A binder for this TH1 domain-containing protein from Salmoninae had to cover an exposed hydrophobic patch on a helix and neighbouring strands while accommodating the charged and polar groups around it. All structures and binding effects described here were computed, and none was measured in the laboratory.

Target sequence: MKVLQIIRHERIKYSVPVVKYDRNGFKPRPRQLILTQTAAYVVDEAKIKQRVQYTTLKGVSVSTLSDGIIIFHIASEDVKQKGDLVIQCDHLFEVLTKLSVVANKQSAINVVQGSILFQIQAGKEGIVDFSSGQESMVYKDKNGHLMVVSTRTRAR

Starting minibinder, 71 residues: MDNYTEEEKVEALRFLLRLFRKLNASEKQKEFFFRFAYRIMYDKEPPSYADYSIDELIRFIEEYLEEEEKR

Backbone model:
């Protein structure tokens, strides 16, 4: 109740279900992504799990494979900062376009060829690897990386 | 639900086209792309996606952007 009232006061601009991959072990979690005038929220039913003010957002990375993985690179000015946000969303175009408008960060949204580094927490990095394959899959591989397999090949 | 200004619509559509050209979208993602672009331009639900090729959709968006630039 009170959480939804807080989010609504910031004027909701877009809302979509996503899968969030936990920074510890990459466990998939169903969440709602809510973009407001000032922040992106990751919500589990009525509980705010994370709030990312656009002023703390350093950038966003996605893969050329169009797998739906979106990585939010967040400034870690506090040792309690939980690190970067890794989500997967079928509505990739909508999320990125809406975000570029509300955050005024078009140049900070990057399409990347190859692996993407992200911050698990201050001083600890994780890696997302991308490959093409016969089935779409997301799993933690033997090297401790988050492996994303897409049935798509890279755009030429 | 969205209240884009005309300037915001133009910038959103330009970004959307640049993004689409960098990605190898699936057929499902192409449908999402079409429906989203149509809603930005016209503020209503599109006709059937099956009636258009992706090249026709891109031309449609480009023509919209050209007309808005003439204003």
């Amino acid at each position: 109740m009170k959480v939804l009232q807080i989010i609504r006061h910031e004027r909701i601009k877009y809302s979509v279900p996503v899968v969030k991959y936990d920074r510890n072990g990459f466990k998939p979690r169903p969440r709602q992504l809510i973009l407001t005038q000032t922040a992106a929220y990751v919500v589990d039913e009525a509980k705010i799990k994370q709030r990312v003010q656009y002023t703390t957002l350093k950038g966003v990375s996605v893969s050329t494979l169009s797998d739906g993985i979106i990585i939010f690179h967040i400034a870690s000015e506090d040792v309690k900062q939980k690190g970067d946000l890794v989500i997967q969303c079928d509505h990739l175009f909508e999320v990125l376009t809406k975000l570029s408008v509300v955050a005024n960060k078009q140049s900070a949204i990057n399409v990347v060829q190859g692996s993407i580094l992200f911050q698990i927490q201050a001083g600890k990095e994780g890696i997302v690897d991308f490959s093409s394959g016969q089935e779409s899959m997301v799993y933690k591989d033997k090297n401790g990386h988050l492996m994303v397999v897409s049935t798509r090949t890279r755009a030429r | 639900m969205d209240n884009y200004t005309e300037e915001e619509k133009v910038e959103a559509l330009r970004f959307l086209l640049r993004l689409f050209r960098k990605l190898n979208a699936s057929e499902k993602q192409k449908e999402f792309f079409f429906r989203f672009a149509y809603r930005i331009m016209y503020d209503k639900e599109p006709p059937s996606y099956a009636d258009y090729s992706i090249d026709e959709l891109i031309r449609f968006i480009e023509e919209y952007l050209e007309e808005e630039e003439k204003r």

The binder's first two helices and their connecting loop lay across target Phe93, Leu96 and Thr97, with the loop reaching target Arg152. Each mutant was compared with the template, meaning the best design up to that point. Every residue cited with a number above 60 belongs to the target, and the rest to the binder.

Phe15 to Tyr, in the first helix, was predicted to weaken binding. Phenylalanine had packed against target Leu96, Thr97, Ser100, Gln106 and Ile109, whereas tyrosine lost Leu96 and Gln106. The added hydroxyl probably fitted this partly nonpolar site poorly.

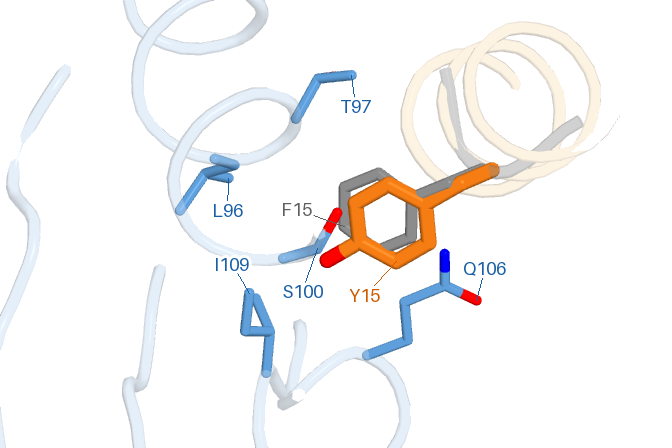
Phe15 to Tyr beside target Leu96, Thr97, Ser100, Gln106 and Ile109, with the old side chain gray, the new one orange and target residues blue. Only one of the repeated predictions is pictured each time, with dashes for its possible hydrogen bonds; some don't hold up in repeat predictions, and the text doesn't count them.

For the Phe15 to Ser mutant, predicted affinity fell sharply. Serine made no stable contact where the ring had spanned the target surface. Together with the tyrosine result, this suggested a need for both bulk and nonpolar character.

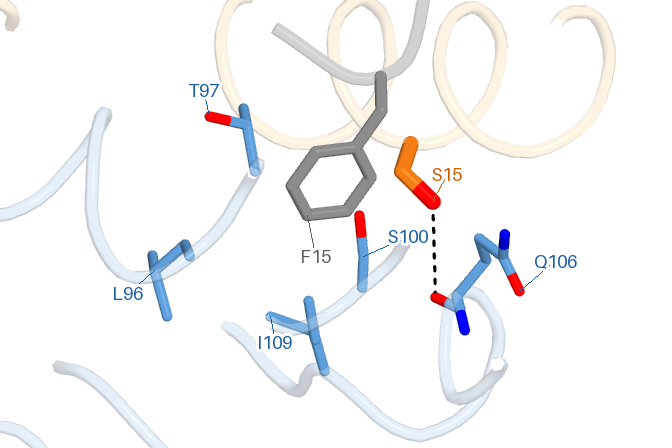
Phe15 to Ser near target Leu96, Thr97 and Ile109.

With Leu23 to Pro, in the connecting loop, the modelled binder held the target far less firmly. Leucine had touched target Thr64, Phe93 and Val111, but the mutant could not be placed reliably. Proline probably removed this packing and constrained the loop backbone.

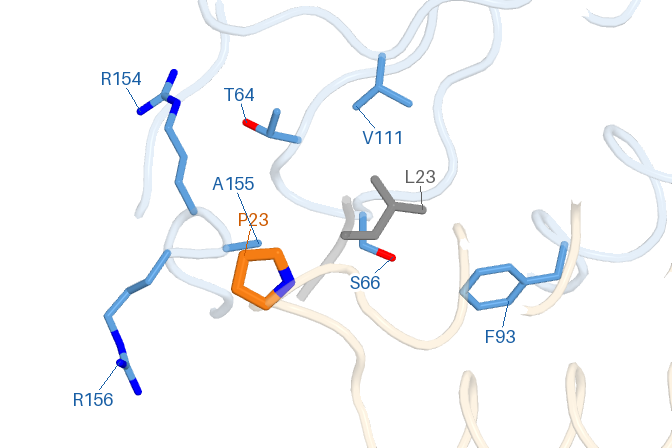
Leu23 to Pro, overlaid on the template's pose, with target Thr64, Phe93 and Val111.

Leu16 to Trp, in the first helix, gave much worse predicted binding. Leucine had rested on target Phe93, and no dependable binding arrangement emerged for the mutant. The indole may have been too large for the space.

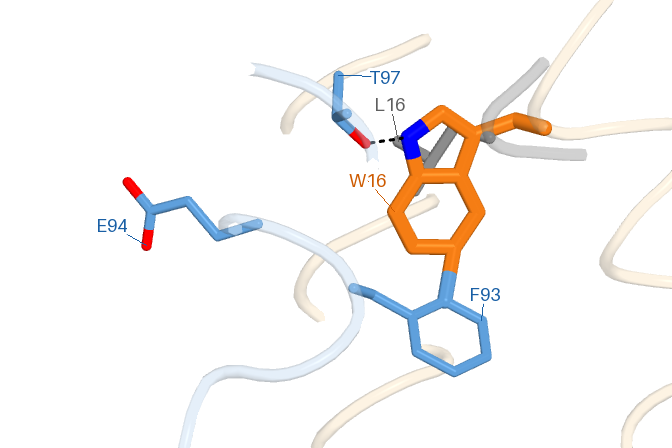
Leu16 to Trp beside target Phe93, Glu94 and Thr97.

Phe20 to Trp, one helical turn further on, had little effect on predicted binding. Both rings packed against target Phe93, so this position apparently had room for a larger aromatic group. Binder Asp2 and Tyr4 lost contact with target Lys98 at no evident net cost.

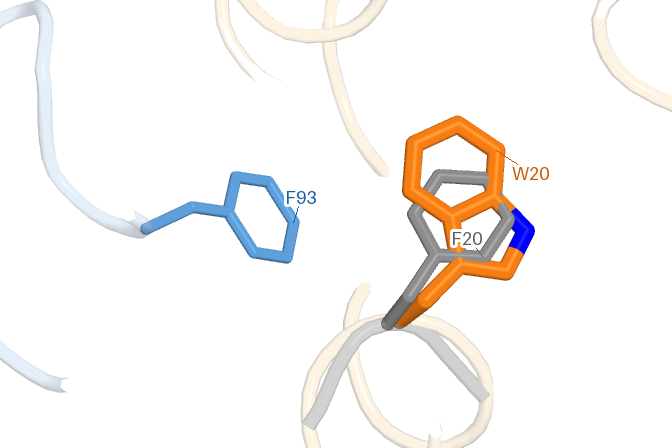
Phe20 to Trp beside target Phe93.

According to the structural model, Ala25 to Gly greatly decreased binding. This loop alanine had touched target Phe93 and hydrogen-bonded to Arg152 through its backbone. Glycine kept neither contact, and binder Asn24 lost hydrogen bonds to Arg152 and Thr153, perhaps because the loop became more flexible.

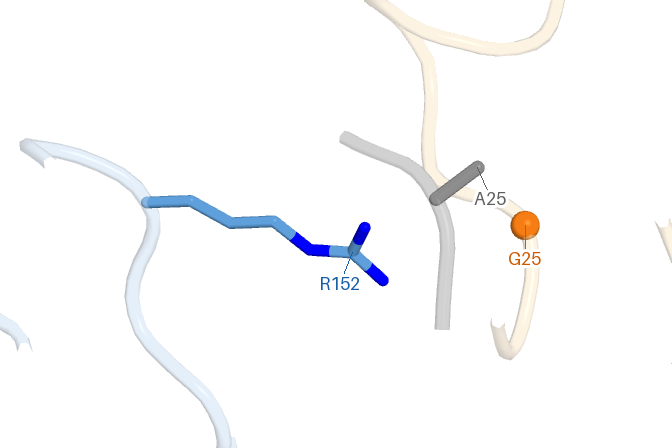
Ala25 to Gly near target Arg152, with the old binder overlaid on the new pose.

Gln29 to Glu, in the second helix, was predicted to weaken binding severely. Glutamate kept a hydrogen bond to target Ser66 and gained a salt bridge to Arg152, but lost the bond to the Ser66 backbone. Binder Asn24 also lost its bonds to Arg152. The carboxylate may have drawn the arginine away from the loop, and it lacked glutamine's hydrogen-bond donor.

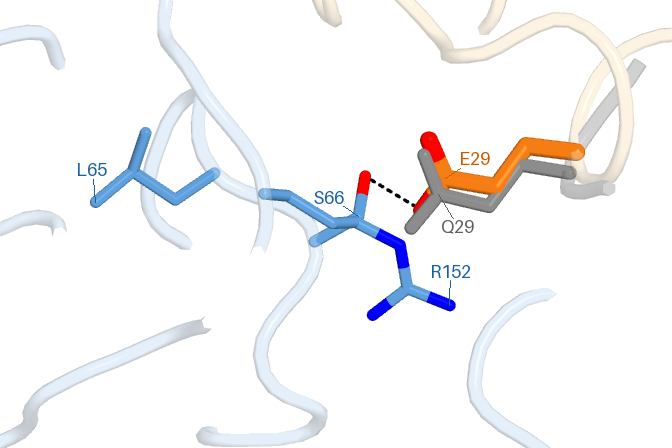
Gln29 to Glu with target Leu65, Ser66 and Arg152, the old binder overlaid on the new pose.

For Lys22 to Thr, in the first helix, computed affinity fell. Both residues packed against target Val111, so the contacts offered little explanation. The shorter, branched threonine may have covered the valine less fully or suited the helix less well.

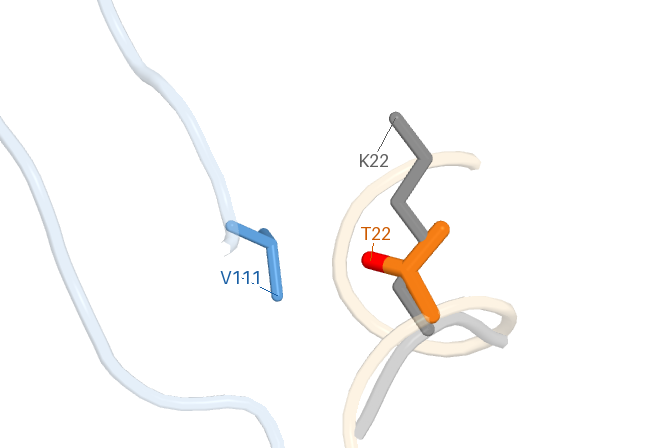
Lys22 to Thr beside target Val111.

With Ser26 to Glu, the binder was expected to hold the target much less firmly. The loop serine had only grazed target Arg152, and glutamate found no stable partner. Binder Asn24 lost its hydrogen bonds to Arg152 and Thr153, suggesting that serine supported the loop's shape.

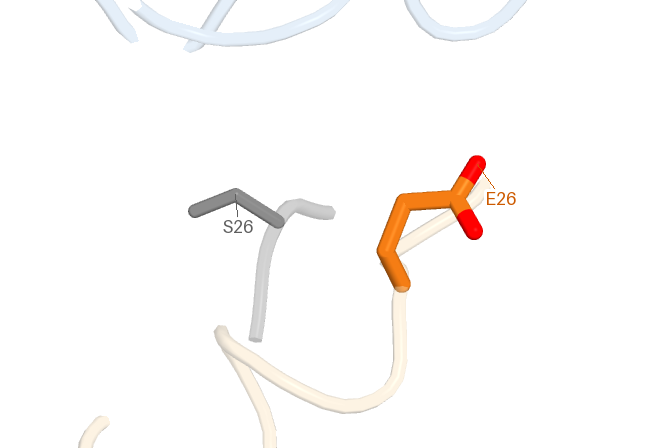
Ser26 to Glu, with the old binder overlaid on the new pose and no target residue close enough to show.

Leu19 to Gln, in the first helix, left predicted binding far worse. Leucine had packed against target Phe93 and Leu96, while glutamine retained only Phe93. A polar amide was probably costly to bury among these hydrophobic residues.

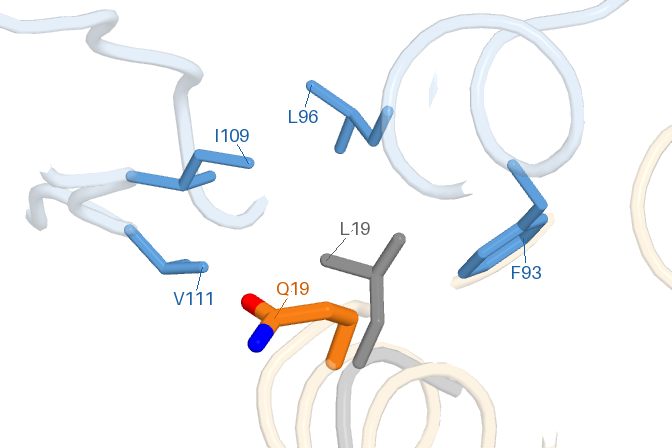
Leu19 to Gln among target Phe93, Leu96, Ile109 and Val111.

Glu8 to Tyr, early in the first helix, made little difference to modelled binding. Either side chain rested on target Val101, and this peripheral position appeared indifferent to the exchange of a charge for a ring.

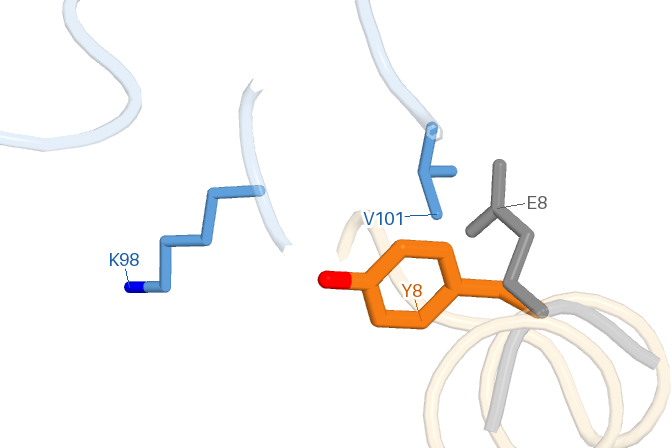
Glu8 to Tyr near target Lys98 and Val101.

In the model, Leu16 to Tyr decreased binding drastically. Leucine's fit against target Phe93 gave way to a complex with no reliable arrangement. As with tryptophan, a bulky ring seemed too much for this position.

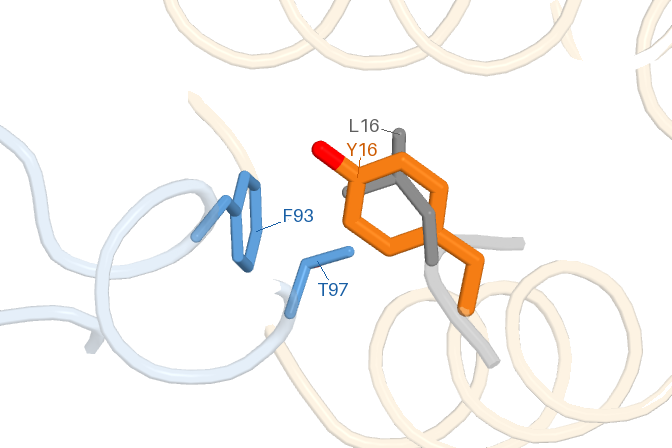
Leu16 to Tyr beside target Phe93 and Thr97.

Asn24 to Asp, in the loop, was predicted to strengthen binding. Asparagine had hydrogen-bonded to target Arg152 and the Thr153 backbone and touched Ala155. Aspartate kept the backbone bond to Arg152, formed a salt bridge with it, packed against Leu65 and made a backbone-to-backbone hydrogen bond with Thr64. Binder Gln29 gained a bond to the Asp90 backbone, while Ala25 lost its contacts. Charge pairing and the reseated loop probably outweighed the losses, and this mutant became the template.

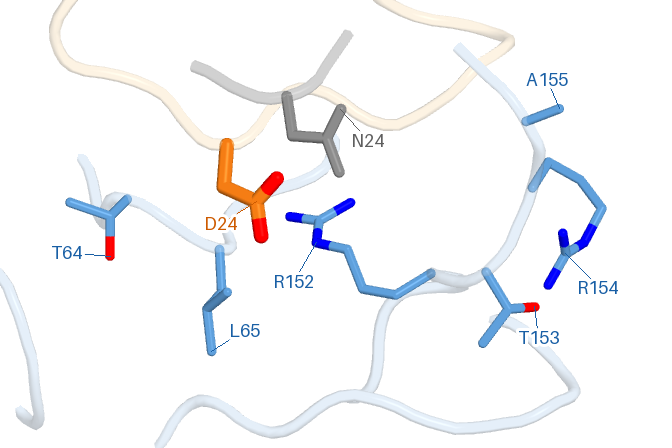
Asn24 to Asp with target Thr64, Leu65, Arg152, Thr153 and Ala155.

For Ile54 to Val, in the third helix, predicted affinity dropped relative to the new template. Neither residue made lasting contact with the target, so the interface did not explain the result. The smaller side chain may have loosened the binder's own packing.

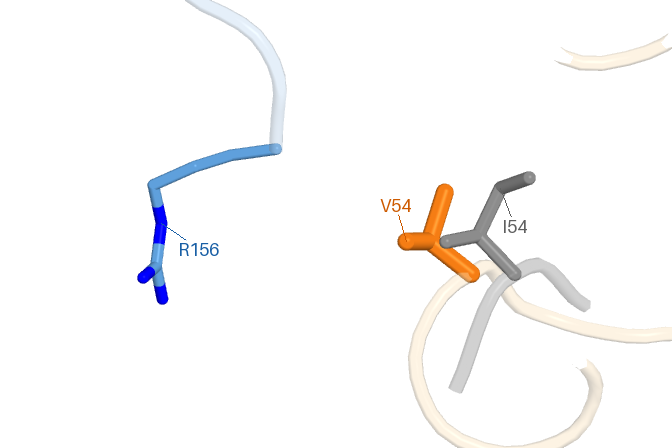
Ile54 to Val, with target Arg156.

With Phe20 to His, the modelled binder held the target far more weakly. Histidine only brushed target Phe93, where phenylalanine had packed against it, and binder Asp24 lost its backbone bond to Thr64. Since tryptophan had been tolerated, the smaller size and greater polarity of histidine were the likely causes.

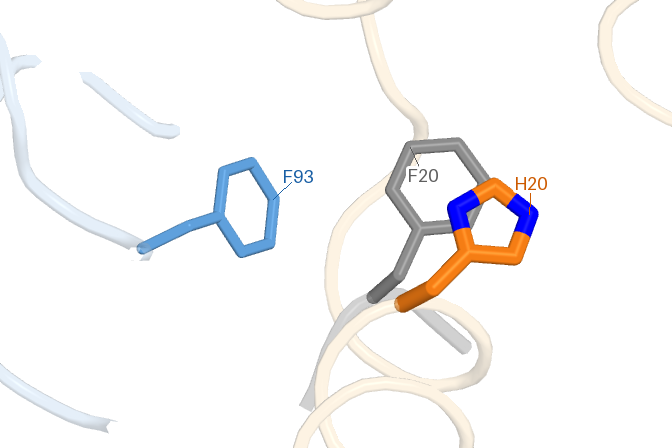
Phe20 to His beside target Phe93.

Phe33 to Glu, in the second helix, worsened predicted binding. Glutamate still touched target Phe93, but binder Asp24 lost its salt bridge and Phe36 lost contact with Phe93. A carboxylate was probably a poor replacement for a ring beside this hydrophobic residue and the acidic Glu94.

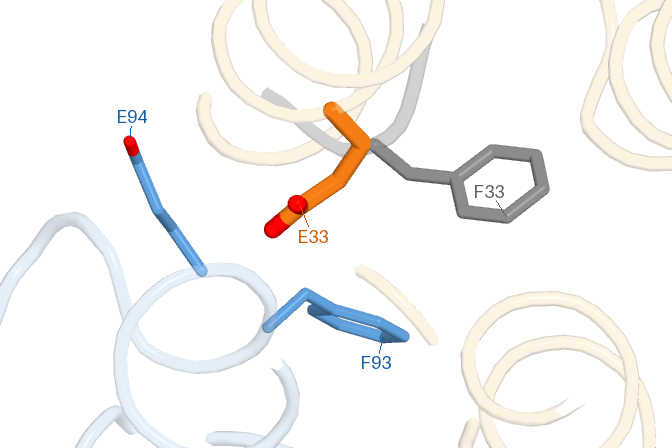
Phe33 to Glu beside target Phe93 and Glu94.

Lys22 to Leu had essentially no effect on computed binding. Leucine packed against target Val111 as lysine had. Taken with the threonine result, this suggested that aliphatic reach or helix preference mattered more than positive charge.

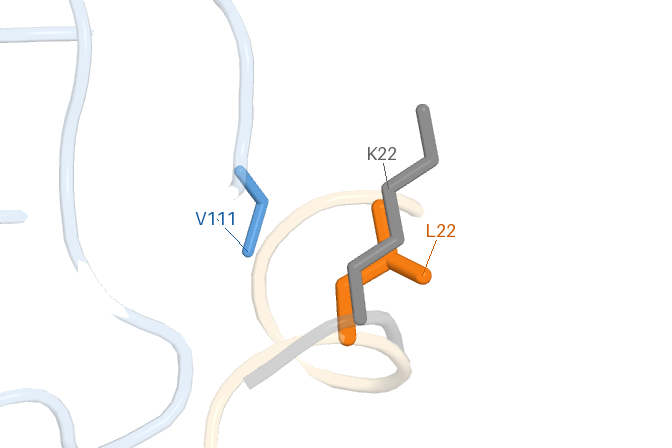
Lys22 to Leu beside target Val111.

According to the model, Phe36 to Tyr, in the second helix, increased binding. Both rings packed against target Phe93, Glu94 and Thr97, and binder Glu8 regained contact with Val101. The hydroxyl may have suited the polar border of the patch, although no new hydrogen bond appeared to account for the gain. This mutant became the template, retaining Asp24.

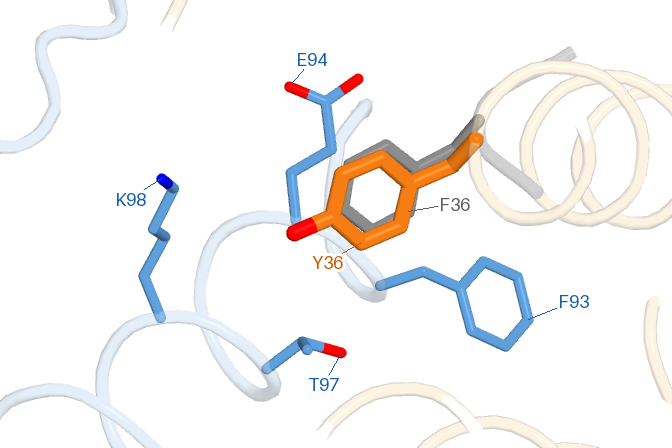
Phe36 to Tyr with target Phe93, Glu94, Thr97 and Lys98.

Leu19 to Ile was predicted to leave binding about unchanged. Isoleucine exchanged leucine's contacts with target Phe93 and Leu96 for packing against Val111. Given the glutamine result, hydrophobicity appeared more important here than exact shape. The template kept leucine.

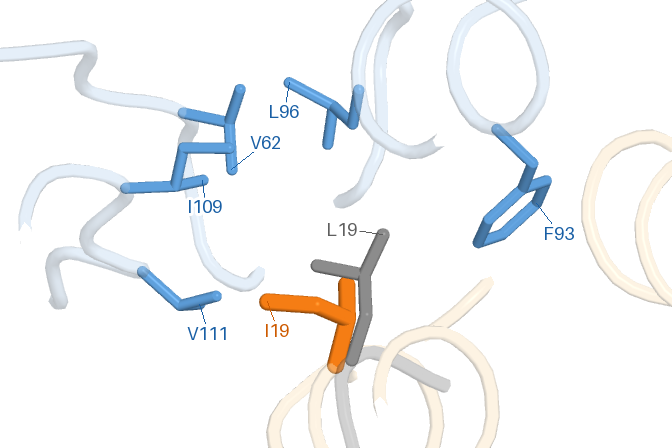
Leu19 to Ile among target Val62, Phe93, Leu96, Ile109 and Val111.

The best design carried two substitutions, Asn24 to Asp and Phe36 to Tyr. It was predicted to bind far better than the starting design, with a confidently modelled interface.

Final sequence: MDNYTEEEKVEALRFLLRLFRKLDASEKQKEFFFRYAYRIMYDKEPPSYADYSIDELIRFIEEYLEEEEKR

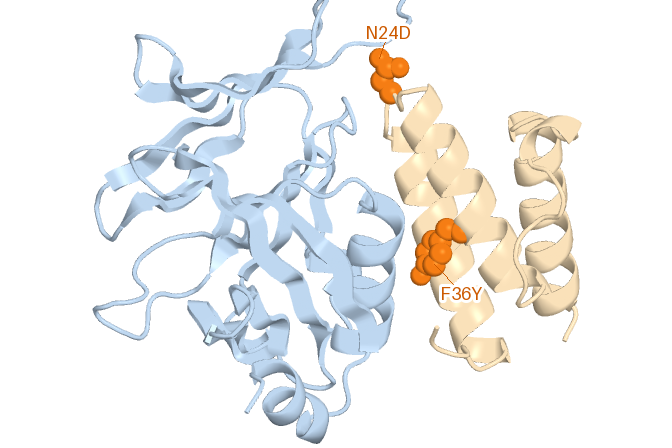
The final complex, with the target pale blue, the binder pale orange and the substituted side chains as orange spheres.

Overall, the predictions favored hydrophobic coverage of target Phe93 and its neighbours, with side chains sized to each position. That meant phenylalanine at binder position 15, leucine at 16 and 23, leucine or isoleucine at 19, a large hydrophobic ring at 20, phenylalanine at 33 and tyrosine at 36. Lysine or leucine served against target Val111 at position 22.

In the polar region, the predictions favored Asp24, supported by Ala25, Ser26 and Gln29. In the final model Asp24 kept its backbone bonds to target Thr64 and Arg152 but not its salt bridge, so loop placement may have mattered as much as charge. Binder Asp2, Lys28 and Arg39 formed peripheral salt bridges with target Lys98, Asp90 and Glu94, respectively, though none of the three was varied.

The predictions argued against more polar side chains at 15, 19, 20 and 33, bulky rings at 16, proline at 23, glycine at 25, and shortening of 22 to threonine or 54 to valine. They also disfavored glutamate at 26 or 29, where an acid placed near target Arg152 came at the expense of the loop's hydrogen bonds.